# Side-chain replacements in a nanobody directed at a bacillopeptidase F domain

The starting design was a 124-residue nanobody (VHH) that could not be placed reliably on its target, the Inhibitor I9 domain of Bacillus subtilis bacillopeptidase F. All structures and effects described here were computed, not measured.

Target sequence: TFLIKFKDLANPEKAAKAAVKKAKSKKLSAAKTEYQKRSAVVSSLKVTADESQQDVLKYLNTQKDKGNADQIHSYYVVNGIAVHASKEVMEKVVQFPEVEKVLPNEKRQL

Starting nanobody: EVQLVESGGGLVQPGGSLRLSCAASGFTFFGRVYIGWVRRAPGKGEELVARIIPGPDFTSYADSVKGRFTISADISKNTAYLQMNSLRVEDTAVYYCARGGRGGLGSVDDIAYWGQGTLVTVSS

The two are predicted to dock like this:
Amino acid sequence: TFLIKFKDLANPEKAAKAAVKKAKSKKLSAAKTEYQKRSAVVSSLKVTADESQQDVLKYLNTQKDKGNADQIHSYYVVNGIAVHASKEVMEKVVQFPEVEKVLPNEKRQL
Amino acid sequence: EVQLVESGGGLVQPGGSLRLSCAASGFTFFGRVYIGWVRRAPGKGEELVARIIPGPDFTSYADSVKGRFTISADISKNTAYLQMNSLRVEDTAVYYCARGGRGGLGSVDDIAYWGQGTLVTVSS
């Protein structure tokens, strides 16, 4: 198993600040402001992960159809993918520019 | 200095074909790089129609052009190509060669370098 770490391009602080500014312009309560802030942060992380991971996920799903990968799990908070795949598959994955690094996950679980 | 120089645009009838070329200088296709084609049609925004990672030759296409356009790269010539078949009037646009930045090339916002553009006109 391997962990694929993508480059961190999300800006959750900017998303949070924009949500607070919007909530203040609508005069929302403190509780509703906090909800809008958290929702904006989560959305920012999800968008970044989707954009970063789309090509690698397409490649991994192709390799799954060929029997060379399985157990593909996408994560948005850390912007990464956990996957069970051959070394040959992973040697191609490291060539994608959006991939920061690939770590073997033989001694730990995600 | 990174440069991308497009060629091959022109006037073509619907159903016709064109092959665009993108000669790159200031960097090589050897390595971790996306090369892509973006088009700007009159009255419409930018659309990333095709991208490739030379080496593994991973390619991806917009749904609007799948099955009709083919991107390729010749690493020895440091040149990418876009073969456009079964052209339609709606394919009329200025086509730009593009290189992605450090985060890849998932959308037009990821483009670090643009070529000058080459005009493709599909008209009877």

Numbering is sequential along each chain, not by an antibody scheme, and residues belong to the binder unless assigned to the target. Each design was made from, and compared with, the best one so far, called the parent sequence.

## P56V

P56V, in CDR2, was predicted to be affinity-enhancing and was carried forward. The nanobody now took up a defined position, with V56 against target Q95. Valine offers a branched nonpolar side chain and frees the backbone from the proline ring, either of which may have helped the loop settle.

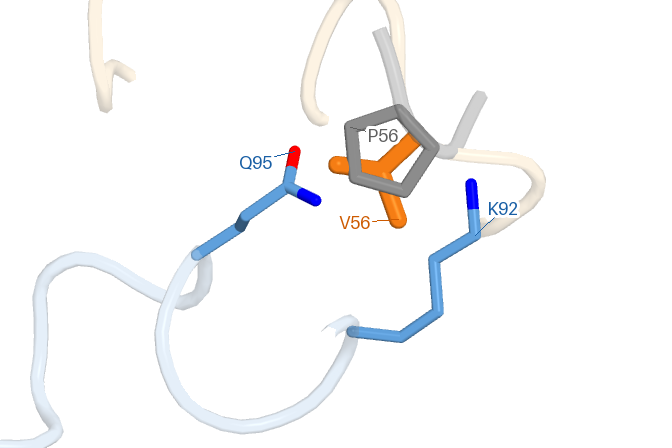
P56V near target K92 and Q95, with the old side chain in gray, the new one in orange and target residues in blue. Dashes in these pictures mark polar contacts in a single prediction; the text goes by what most predictions agree on, which may be fewer bonds.

## R32K and G103R

Predicted binding of the R32K/G103R variant was improved, and both replacements were kept. In CDR1, R32 had hydrogen-bonded to the backbone of target V94, F96 and V99, close to the like charge of target K7. K32 kept the bond to target V94, still rested on target Q95 and P97, and avoided that charge. In CDR3, G103 had only grazed the target, whereas R103 lay against target D8 and formed a salt bridge with it. This pairing plausibly contributed, although the replacements were not tested separately.

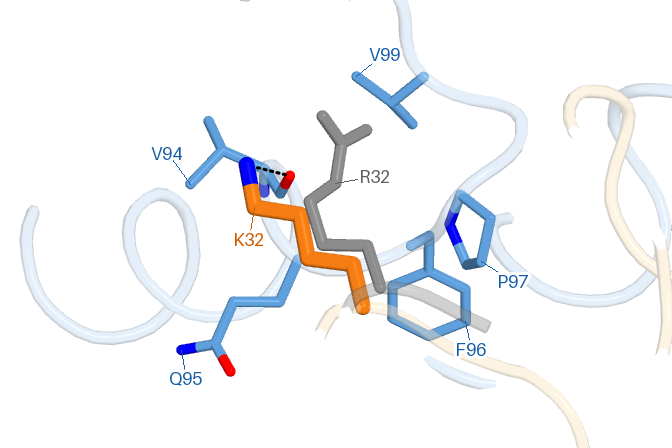
R32K with target V94, Q95, F96, P97 and V99.

## V56P

Carrying V56P, the nanobody was predicted to bind more weakly than the parent sequence, so valine stayed. V56 had contacted target K92, Q95 and F96, and proline no longer reached the aromatic ring. In CDR3, R103 lost its salt bridge to target D8, and G106 its backbone hydrogen bond to target Q54. Position 56 thus appeared to influence how the whole nanobody sat.

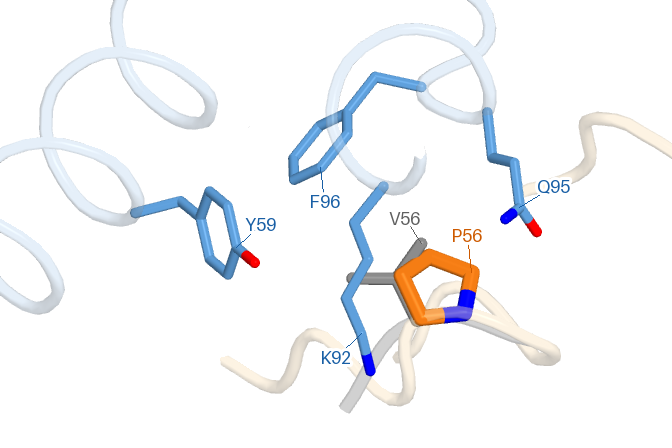
V56P with target Y59, K92, Q95 and F96.

## Y34M and G106P

Y34M with G106P was modelled as strongly affinity-reducing and was discarded. In CDR1, Y34 had lain against target D55, P97 and E98 and hydrogen-bonded to both acidic residues, while the G106 backbone had bonded to target Q54. The variant could not be positioned with confidence. Methionine lacks the tyrosine hydroxyl, and proline restricts the backbone and removes its amide hydrogen, so either could have been responsible.

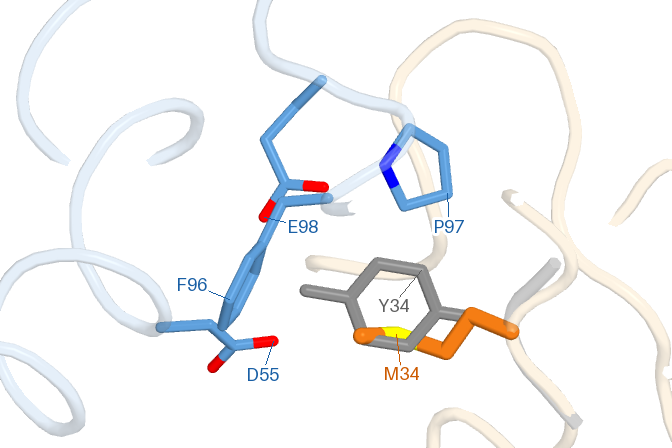
Y34M laid onto the parent pose, with target D55, F96, P97 and E98.

## F58Q and T59Q

In computed binding, the F58Q/T59Q variant was severely impaired, and the parent sequence stood. The ring of F58, in CDR2, had nestled among target D55, K58, Y59 and F96. Q58 still lay against target K58 and Y59 and hydrogen-bonded to the backbone of target D55 and Y59. The Q59 backbone bonded to target K58, which T59 had scarcely reached. The new polar contacts apparently could not substitute for aromatic packing, although losing threonine may also have been costly.

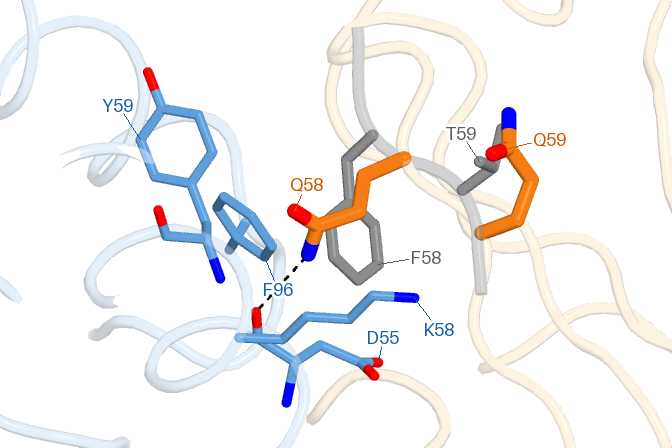
F58Q and T59Q with target D55, K58, Y59 and F96.

## K32V and I53V

With K32V and I53V, the design was expected to be a far weaker binder than the parent sequence and was dropped. K32 had bonded to the backbone of target V94 and lain along target Q95 and P97, while I53, in CDR2, had touched target F96. No dependable pose remained. Valine at 32 has neither the reach nor the hydrogen-bonding group of lysine, a possible cause that this design alone could not separate from the shortening at 53.

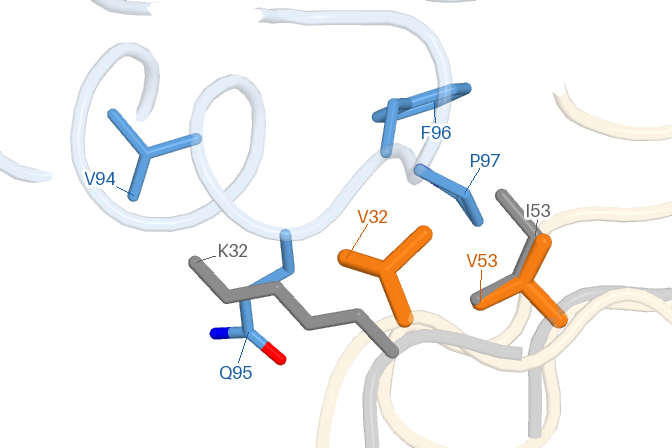
K32V and I53V superimposed on the parent pose, with target V94, Q95, F96 and P97.

## Y34N and T59L

The prediction for Y34N with T59L was strongly affinity-reducing, and neither was retained. N34 only brushed target D55, P97 and E98, without the packing or hydrogen bonds of tyrosine, and L59 made no lasting contact. K32 gained a bond to the backbone of target V99 but approached the like charge of target K7, as R51 did that of target K58. Asparagine was probably too short to do the work of tyrosine, although T59L may have shared in the loss.

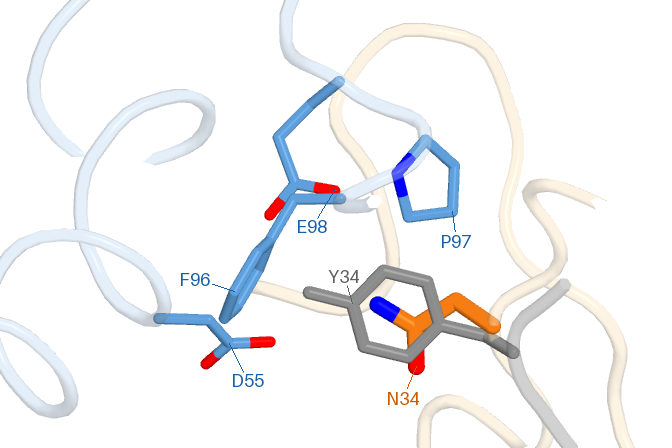
Y34N with target D55, F96, P97 and E98.

## V56K and T59D

Modelled binding of the V56K/T59D variant was impaired, so it was set aside. K56 touched target Q95 but gave up target K92 and F96, and D59 found no stable partner. K32 gained contacts, but I53 left target F96, and Y34 and F58 no longer pressed against target D55. A positive charge may be poorly suited to a spot between a target lysine and an aromatic ring, though its effect was not isolated.

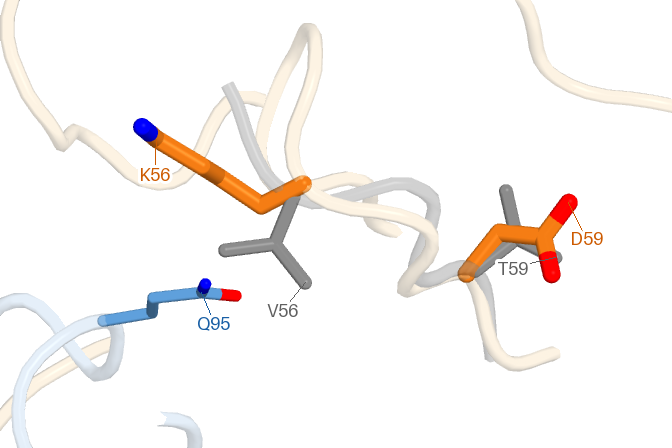
V56K and T59D near target Q95, with the parent binder laid onto the new pose.

## V33L and I53V

Carrying V33L and I53V, the nanobody was predicted to be a stronger binder, and it became the parent sequence. In CDR1, V33 had skimmed target P97, and L33 touched target Q95 and P97 just as lightly. V53 met target F96 as isoleucine had. Elsewhere, the G55 backbone gained a hydrogen bond to target K92, K32 bonded to the backbone of target V99 while nearing target K7, and G106 lost its bond to target Q54.

The direct contacts explained little, so the benefit may have come from small loop adjustments. Because V53 was accepted here, K32V became the likelier cause of the K32V/I53V loss.

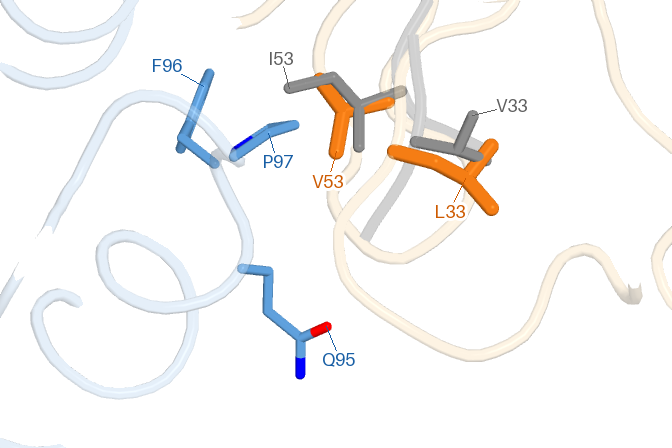
I53V and V33L with target Q95, F96 and P97.

## R51E, V53T and R102K

Together, R51E, V53T and R102K were computed to be strongly affinity-reducing and were rejected. R51, in CDR2, had formed a salt bridge with target D55, V53 had leaned on target F96, and the backbone of R102, in CDR3, had bonded to target K7. The variant had no reliable placement. Setting glutamate opposite an aspartate was a likely penalty, but the more polar T53 or the change at 102 could have added to it.

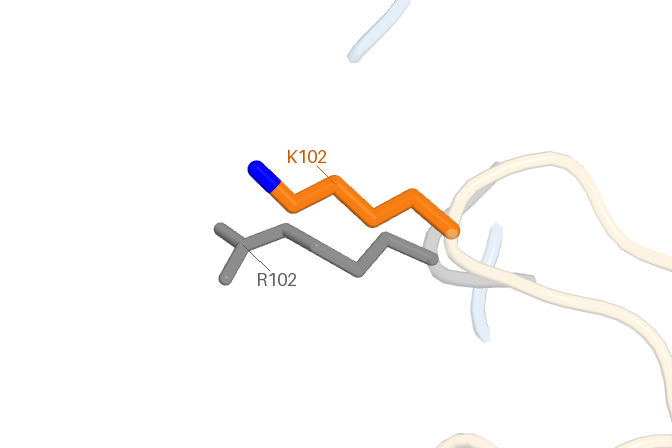
R102K laid onto the parent pose, with no target residue near enough to draw.

## R102D and R103G

Predicted binding of the R102D/R103G variant was impaired, and the parent sequence was retained. D102 preserved the backbone hydrogen bond to target K7. G103, however, lost the packing and salt bridge with target D8 and made only glancing contacts nearby. A new hydrogen bond from S60 to target K58 apparently did not compensate. The result agreed with a useful role for arginine at 103.

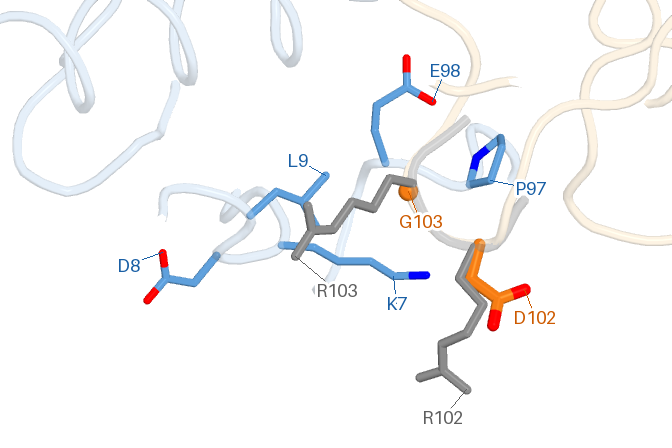
R102D and R103G with target K7, D8, L9, P97 and E98.

## D57G, R102D and G106R

With D57G, R102D and G106R, the design was expected to bind more strongly than the parent sequence, and all three were carried forward. G106 had hardly reached target Q54, whereas R106 lay along target E51 and Q54, hydrogen-bonding to the backbone of the former and to the latter. Position 57 had no persistent contact before or after, D102 kept the backbone bond to target K7, and V56 lost touch with target Q95.

The reach of arginine onto an acidic target helix offered the most visible explanation, although it was not isolated. The acceptance of D102 also pointed to R103G as the liability in the preceding design.

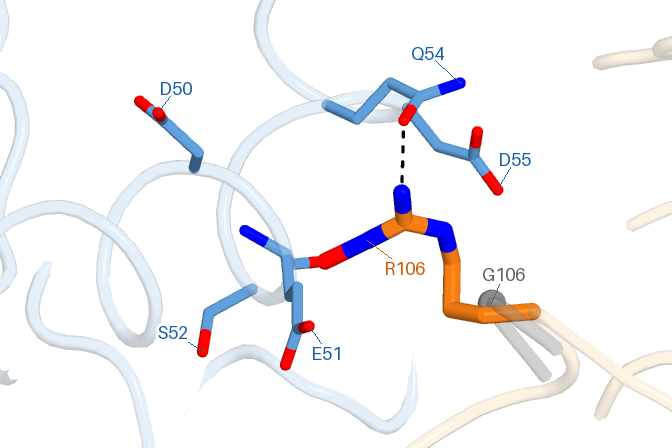
G106R with target D50, E51, S52, Q54 and D55.

## T59F

T59F alone was predicted to be strongly affinity-reducing and was not kept. T59 had made only marginal contact with target K58, F59 made no consistent contact, and the nanobody adopted a different pose. Local contacts did not explain so large a loss. Glutamine, leucine and aspartate here had also appeared in poorer designs, suggesting that threonine supported the conformation of CDR2.

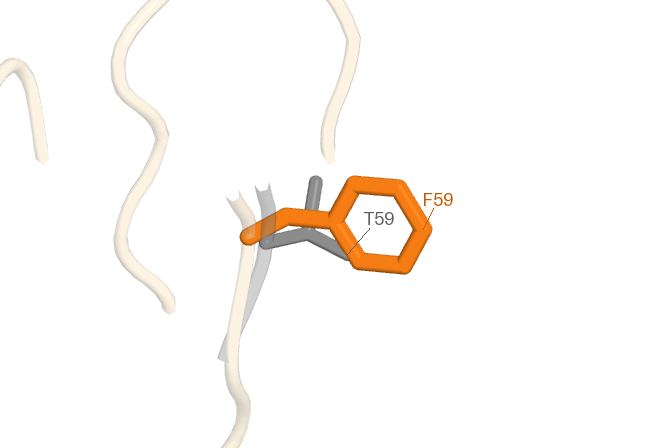
T59F with the parent binder laid onto the new pose and no target residue near enough to draw.

## K32R and R106Y

Computed binding of the K32R/R106Y variant was essentially unchanged, so the parent sequence stayed. R32 added a hydrogen bond to the backbone of target F96 but no longer rested on target P97. Y106 left target E51, spread over target S52, Q54, D55 and E98, and hydrogen-bonded to target E98 and the target S52 backbone. Both positions seemed to accept another large hydrogen-bond donor, although opposing effects could have cancelled.

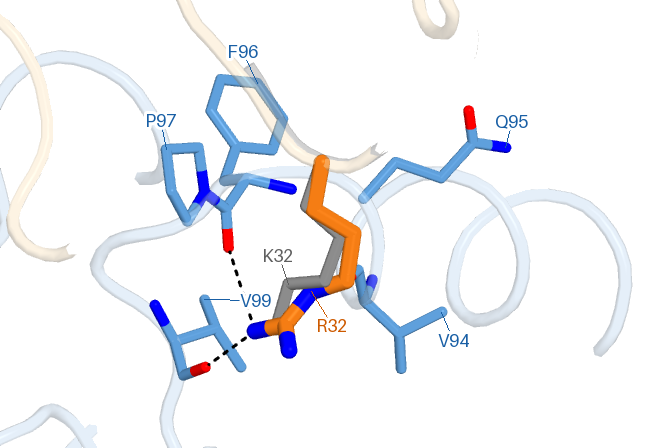
K32R with target V94, Q95, F96, P97 and V99.

## G31S

Carrying G31S, the nanobody was predicted to bind about as well as the parent sequence, and the replacement was not adopted. Neither glycine nor serine at this CDR1 position engaged the target steadily, consistent with a small change outside the contact surface.

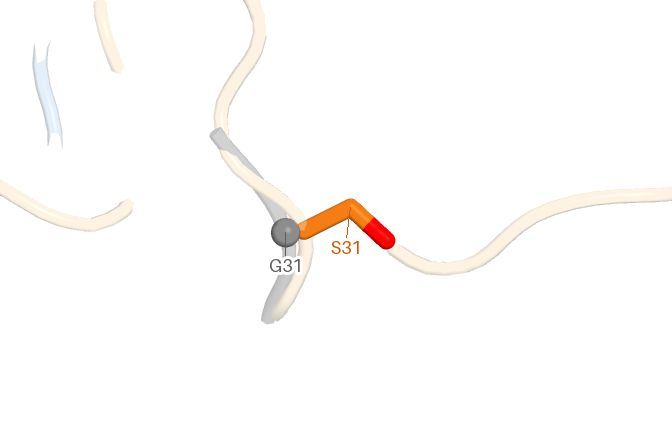
G31S, with no target residue close enough to show.

## V56L and R103E

V56L with R103E was modelled as strongly affinity-reducing and was discarded. L56 kept contact with target K92 and F96 and exchanged target Y59 for Q95, while neighbouring G55 lost its backbone bond to target K92. E103 gave up the salt bridge with target D8 and lay against target L9 instead. Charge reversal beside the aspartate was a probable cause, though the bulkier leucine may also have disturbed CDR2.

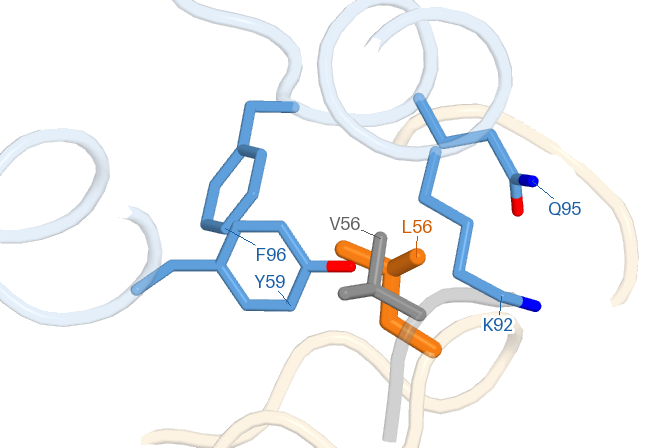
V56L with target Y59, K92, Q95 and F96.

## The final design and the target's preferences

The best design overall was the one that introduced D57G, R102D and G106R, and it also carried R32K, V33L, I53V, P56V and G103R. Its predicted binding was far better than that of the starting design, and its interface was modelled with moderate confidence.

Final nanobody: EVQLVESGGGLVQPGGSLRLSCAASGFTFFGKLYIGWVRRAPGKGEELVARIVPGVGFTSYADSVKGRFTISADISKNTAYLQMNSLRVEDTAVYYCARGGDRGLRSVDDIAYWGQGTLVTVSS

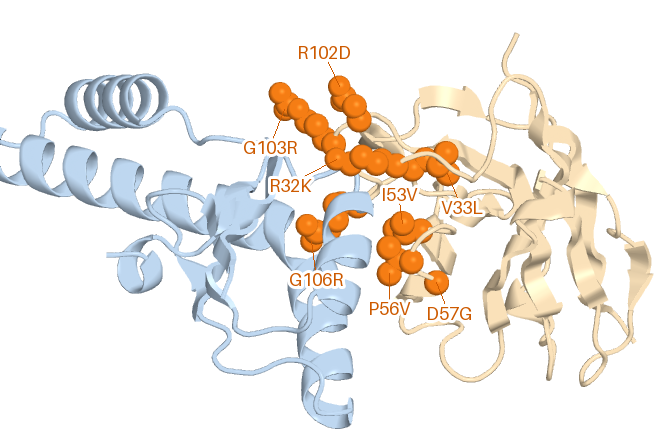
The final complex, with the target in pale blue, the binder in pale orange and side chains that differ from the start as orange spheres.

The predictions favored a nonpolar CDR2 surface around target F96 and Y59, with compact valines at 53 and 56 and an aromatic ring at 58. Around it, they favored side chains that complemented the target's acidic residues: Y34 hydrogen-bonding to target D55 and E98, R51 pairing with target D55, and R103 with target D8. Long hydrogen-bond donors suited position 32 (lysine or arginine), at the backbone of target V94 and V99, and position 106 (arginine or tyrosine), beside target Q54. Positions 55 and 102 bonded through their backbones, and 102 accepted either charge.

The predictions argued against proline at 56 and against replacing T59, despite its minimal contact. Less certainly, because these replacements came in combinations, they disfavored acidic residues at 51 or 103, glycine at 103, lysine at 56, proline at 106, a short nonpolar residue at 32, and loss of the aromatic side chain at 34 or 58.